The target was the LexA repressor DNA-binding domain-containing protein from Bacillus infantis.

Target sequence: MDYYYDEDRKTREEQVEEKEQAVLDAIEKLTERMSYSPSVGEITSACQSIKSKSTTHAYLKRLQRKGFIDWEPHSMRTIKIIKSSSAD

Starting minibinder sequence: SPPEEEDFDREEVGKGLRAFLRREGLAELAKLYEPENVTHASIVALLDRVDSVELIFALDQAIDAGEAKKAQ

Here is the predicted structure of the unmutated complex.
Amino acid sequence: MDYYYDEDRKTREEQVEEKEQAVLDAIEKLTERMSYSPSVGEITSACQSIKSKSTTHAYLKRLQRKGFIDWEPHSMRTIKIIKSSSAD
Amino acid sequence: SPPEEEDFDREEVGKGLRAFLRREGLAELAKLYEPENVTHASIVALLDRVDSVELIFALDQAIDAGEAKKAQ
Repeated sequence: MDYYYDEDRKTREEQVEEKEQAVLDAIEKLTERMSYSPSVGEITSACQSIKSKSTTHAYLKRLQRKGFIDWEPHSMRTIKIIKSSSAD
Repeated sequence: SPPEEEDFDREEVGKGLRAFLRREGLAELAKLYEPENVTHASIVALLDRVDSVELIFALDQAIDAGEAKKAQ
């Protein structure tokens, strides 16, 4: 009964943080590629594991609270990268 | 009737969100999530008000349920 172990079964927080990292990576990659800030829809499309813009917004807000990004509320294409993922 | 503006099934997502909110003891808040009120804006407002990993998972599950329904 010991073959079920926590390392194969991530906590909900760890799973959310992995998607947060994927969102940050997508923002960095899209911003460099396009030379302007991506829309929430573009970020969602770039993240295979995220199926809705509403969920992408959840991850953006967590990244903002952690100091990785900031943006103007209710305004598209205003995401600023404060700490890049490679600098972590 | 006009096309849906949201990128998810409003009935399925509303159902999932209301069930989650009632389980968490937020029944008064759940009343706001009838299908006509389940929009990107109202979901973002909910995420601001209920800042929890459990809500994010519930939203993902509800969106997945709506996607599975469309695939049928």

All structures and binding outcomes described here were computed, and none was measured.

The first variant carried D60Q, in helix 4 of the binder. Asp60 had no assignable partners, because the starting design could not be placed reliably on the target. The predicted effect was negative, and the starting design remained the baseline. Placement was still uncertain with Gln60, so no contact explained the result.

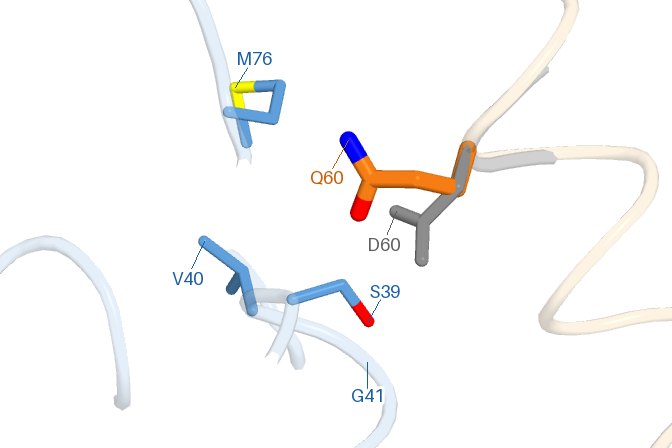
D60Q with the old binder laid onto the new pose, showing the old side chain in gray, the new one in orange, and target Ser39, Val40, Gly41 and Met76 in blue. These views use one predicted model apiece and draw its polar contacts as dashes; only those that persist from model to model count as bonds in the text.

D48Q made the same acid-to-amide substitution in helix 3, where the partners of Asp48 were also unknown. It had a negative predicted effect. Losing the charge may have mattered, but there was no dependable pose in which to check.

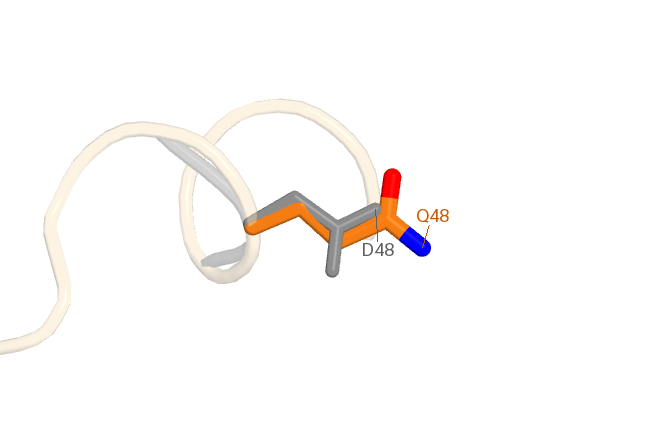
D48Q with the old binder overlaid on the new pose and no target residue near enough to draw.

I56P put proline into helix 4 in place of Ile56, which had no established contacts. The predicted effect was negative. The binding mode stayed unresolved, although proline lacks a backbone amide hydrogen and may have disturbed the helix.

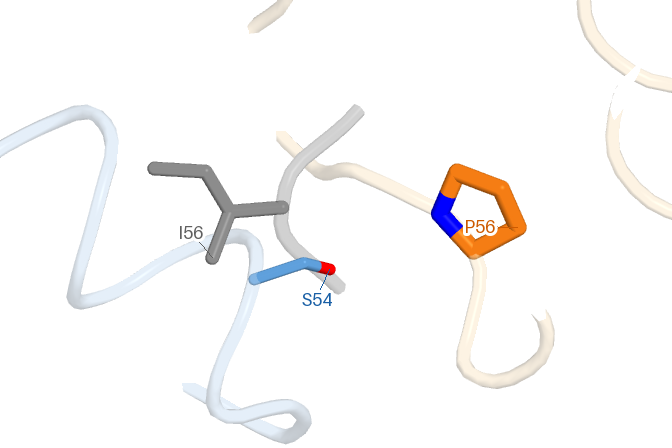
I56P near target Ser54, with the old binder overlaid on the new pose.

In a binder loop, D7N neutralized Asp7, whose partners could not be identified. Here too the predicted effect was negative. Asn7 kept roughly the same shape, which suggested a role for the charge, but the complex was too uncertain to confirm one.

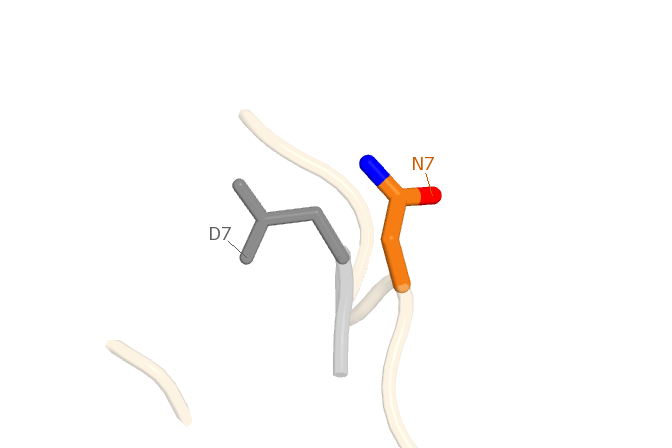
D7N with the old binder superposed on the new pose and no target residue within drawing range.

F8R exchanged the neighbouring Phe8, likewise without known contacts, for a flexible, positively charged side chain. The substitution was negative in its predicted effect. With no reliable pose, the loss of the ring could not be separated from the added charge.

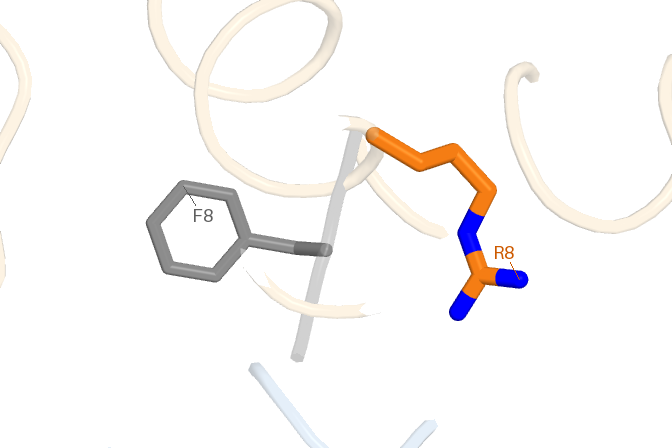
F8R with the old binder laid onto the new pose and no target residue close enough to show.

I56F replaced the branched Ile56, still without defined partners, with a larger aromatic residue. The predicted effect was neutral, and the baseline stood. The added bulk did not settle the binder onto a site.

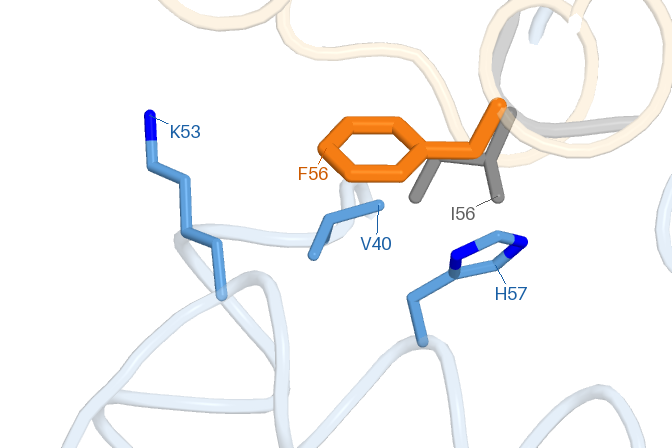
I56F near target Val40, Lys53 and His57, with the old binder overlaid on the new pose.

F57Y added a hydroxyl to Phe57 in helix 4, another residue with no assignable contacts. The predicted effect was positive, and this variant became the baseline. The binder now adopted a credible pose, with Tyr57 resting against target Arg12. Tyrosine may have suited this spot because its ring can lie along an arginine side chain while its hydroxyl tolerates polar surroundings.

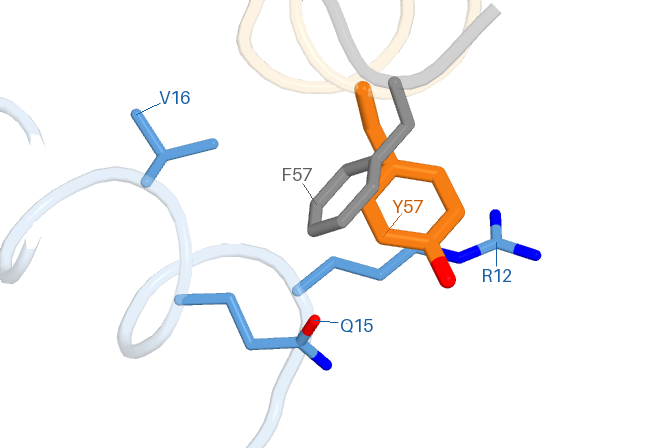
F57Y beside target Arg12, Gln15 and Val16.

V44I lengthened Val44, a helix 3 residue that lay against target His57. With a positive predicted effect, the substitution was carried forward. Ile44 met the same histidine, so the contacts offered no clear explanation, though the extra carbon may have improved the fit in this baseline.

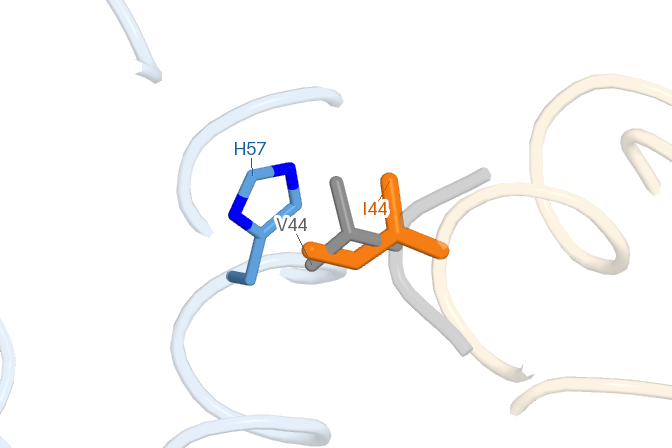
V44I next to target His57.

Y57D put a short acidic side chain in place of the ring that leaned on target Arg12. The predicted effect was strongly negative. Asp57 formed a salt bridge with target Lys19, but the binder sat in a different pose. The ring had probably helped to hold the earlier arrangement, and a new ion pair did not compensate.

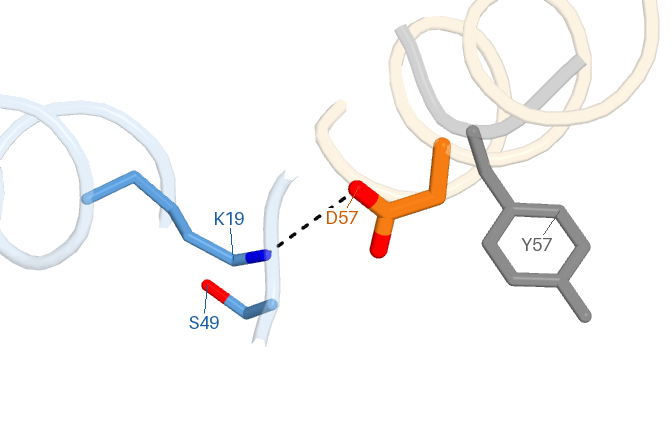
Y57D near target Lys19 and Ser49, with the old binder superposed on the new pose.

L59Q introduced an amide at Leu59, a helix 4 residue that only grazed target Thr55. A large negative predicted effect followed, even though Gln59 made a hydrogen bond to that threonine. The leucine may have mattered chiefly for the binder's own hydrophobic packing, which a polar group would support poorly.

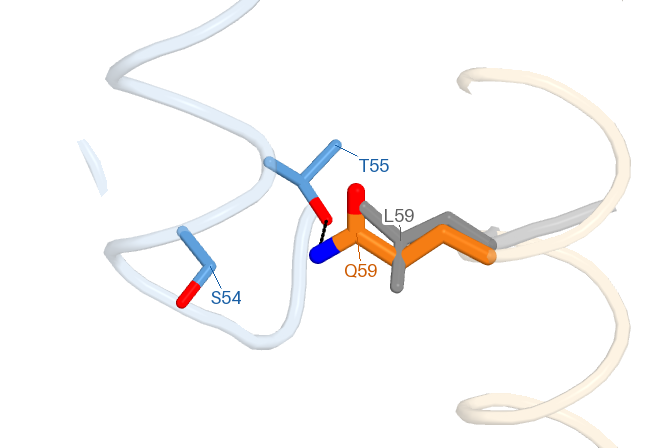
L59Q beside target Ser54 and Thr55.

L59R replaced the same leucine, with its marginal contact to target Thr55, by a charged residue. Again the predicted effect was strongly negative, and the binder could no longer be placed with confidence. Both results were consistent with a need for a nonpolar side chain here, despite its small share of the interface.

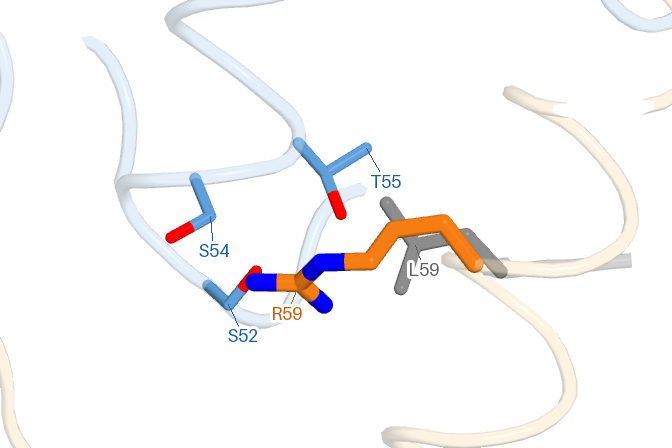
L59R near target Ser52, Ser54 and Thr55.

I63V shortened Ile63 in helix 4, which contacted the target's loop residues Lys51 and Ser52. The predicted effect was large and positive, making this variant the baseline. Val63 kept both partners. Elsewhere, binder Asp60 gained packing against target Lys19 and Thr55, and the backbone of binder Leu47 gained a hydrogen bond to target Lys61. The smaller side chain may have let the helices seat more closely, spreading the benefit beyond the substituted position.

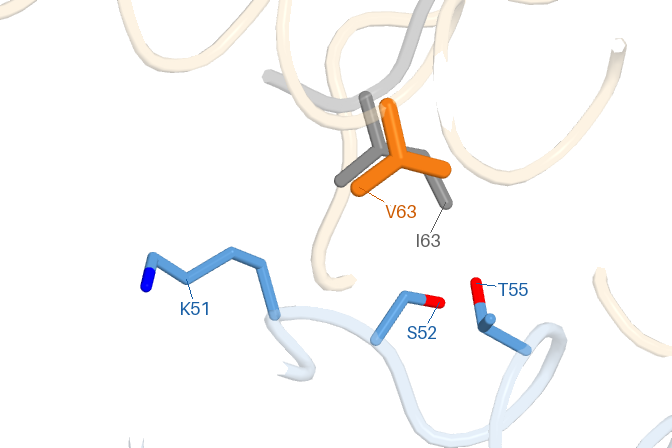
I63V with target Lys51, Ser52 and Thr55.

I56T placed a smaller, polar residue at Ile56, which now sat among target Val16, Ala58, Tyr59 and Arg62. Its predicted effect was positive, and it joined the baseline. Thr56 retained those neighbours, while binder Val53 gained contact with target Arg62 and binder Tyr57 with target Val16. Binder Leu47 traded its backbone hydrogen bond to target Lys61 for packing against that residue. Threonine is branched like isoleucine, and its reduced bulk and hydroxyl may have fitted this partly polar patch better.

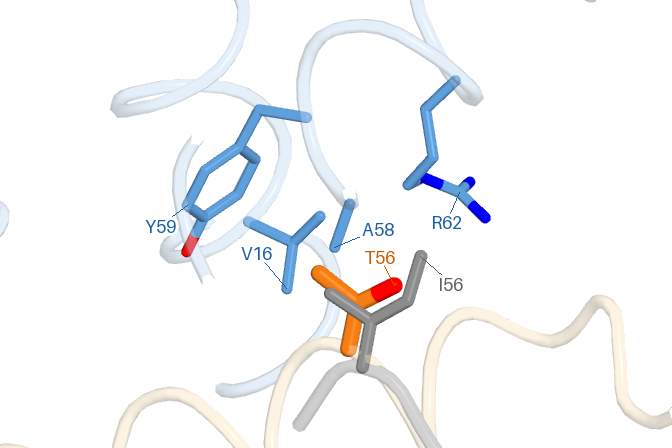
I56T among target Val16, Ala58, Tyr59 and Arg62.

Y57N substituted a small amide for Tyr57, which by then lay across target Arg12, Gln15 and Val16. The predicted effect came out negative. Asn57 reached only Arg12. Together with the phenylalanine and aspartate results, this suggested that the position favored a broad ring with a polar tip.

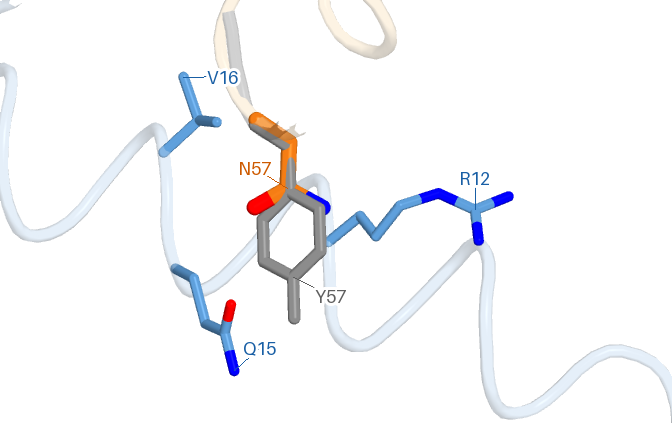
Y57N beside target Arg12, Gln15 and Val16.

E54D shortened Glu54 in helix 4, the salt-bridge partner of target Arg9. The predicted effect was neutral, so the baseline kept glutamate. Asp54 lost the bridge and merely brushed target Arg12, implying that this ion pair contributed little, as is common for those exposed to solvent.

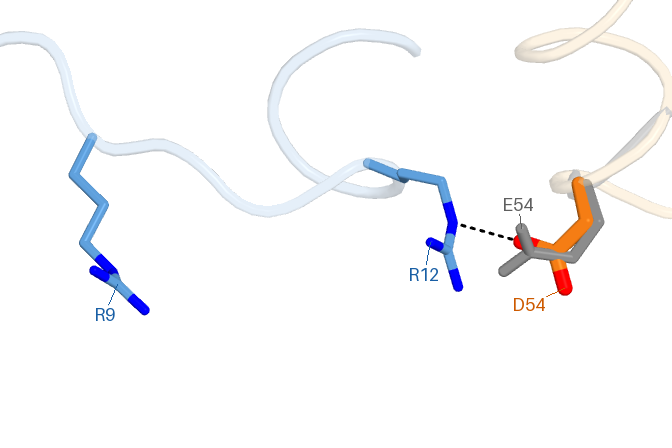
E54D with target Arg9 and Arg12.

I44V restored the original valine at Ile44, which rested on target His57. There was essentially no predicted effect, and Ile44 stayed. Val44 still touched His57, while binder His40 shifted its packing from target Lys53 to His57. That shift may have compensated for the smaller side chain, or the earlier advantage of isoleucine may have faded once helix 4 had changed.

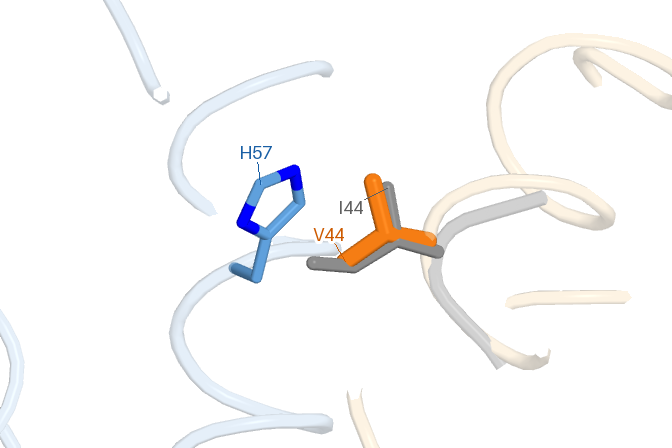
I44V next to target His57.

D60Y put an aromatic ring in place of Asp60, which packed against target Lys19 and Thr55, formed a salt bridge with that lysine and hydrogen-bonded to target Tyr59. The predicted effect was negative by a wide margin. Tyr60 kept only the packing against Lys19. The likely cause was the loss of a compact carboxylate that could satisfy a positive charge and a hydrogen-bond donor at once.

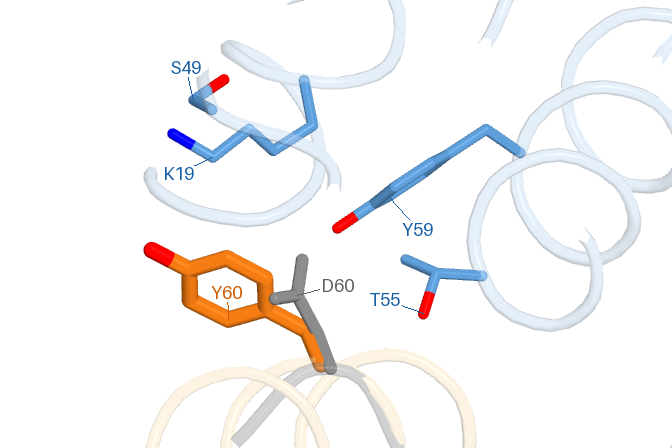
D60Y among target Lys19, Ser49, Thr55 and Tyr59.

The best design overall combined V44I, I56T, F57Y and I63V, whose joint predicted effect relative to the start was strongly positive. Its interface was modelled with confidence.

Final sequence: SPPEEEDFDREEVGKGLRAFLRREGLAELAKLYEPENVTHASIIALLDRVDSVELTYALDQAVDAGEAKKAQ

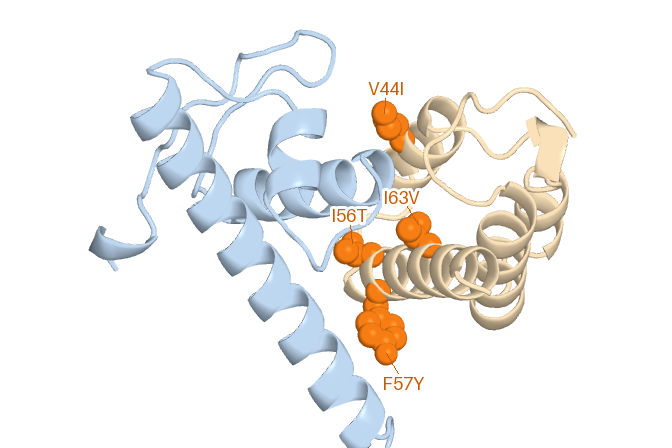
The whole final complex, with the target in pale blue, the binder in pale orange and the side chains that differ from the start as orange spheres.

The predictions favored a binder that met this target's lysine- and arginine-rich face with acidic groups and closely fitting side chains, mainly from helix 4. The preferred residues there were a tyrosine at 57 against target Arg12, Gln15 and Val16, a compact threonine at 56 among target Val16, Ala58, Tyr59 and Arg62, an aspartate at 60 linking target Lys19 and Tyr59, and a small valine at 63 beside target Lys51 and Ser52.

Helix 3 and the loops completed the modelled interface. Binder Asp48 and Asp51 paired with target Lys61 and Arg65, respectively, and binder Asp7 and Phe8 engaged target Ser52, although positions 7, 8 and 48 were varied only before a reliable pose emerged and 51 was never varied. In the final background, binder position 44 accepted isoleucine or valine, and position 54 accepted either acid. The predictions disfavored proline at 56, short polar replacements for Tyr57, polar or charged replacements for Leu59, and a bulky ring in place of Asp60.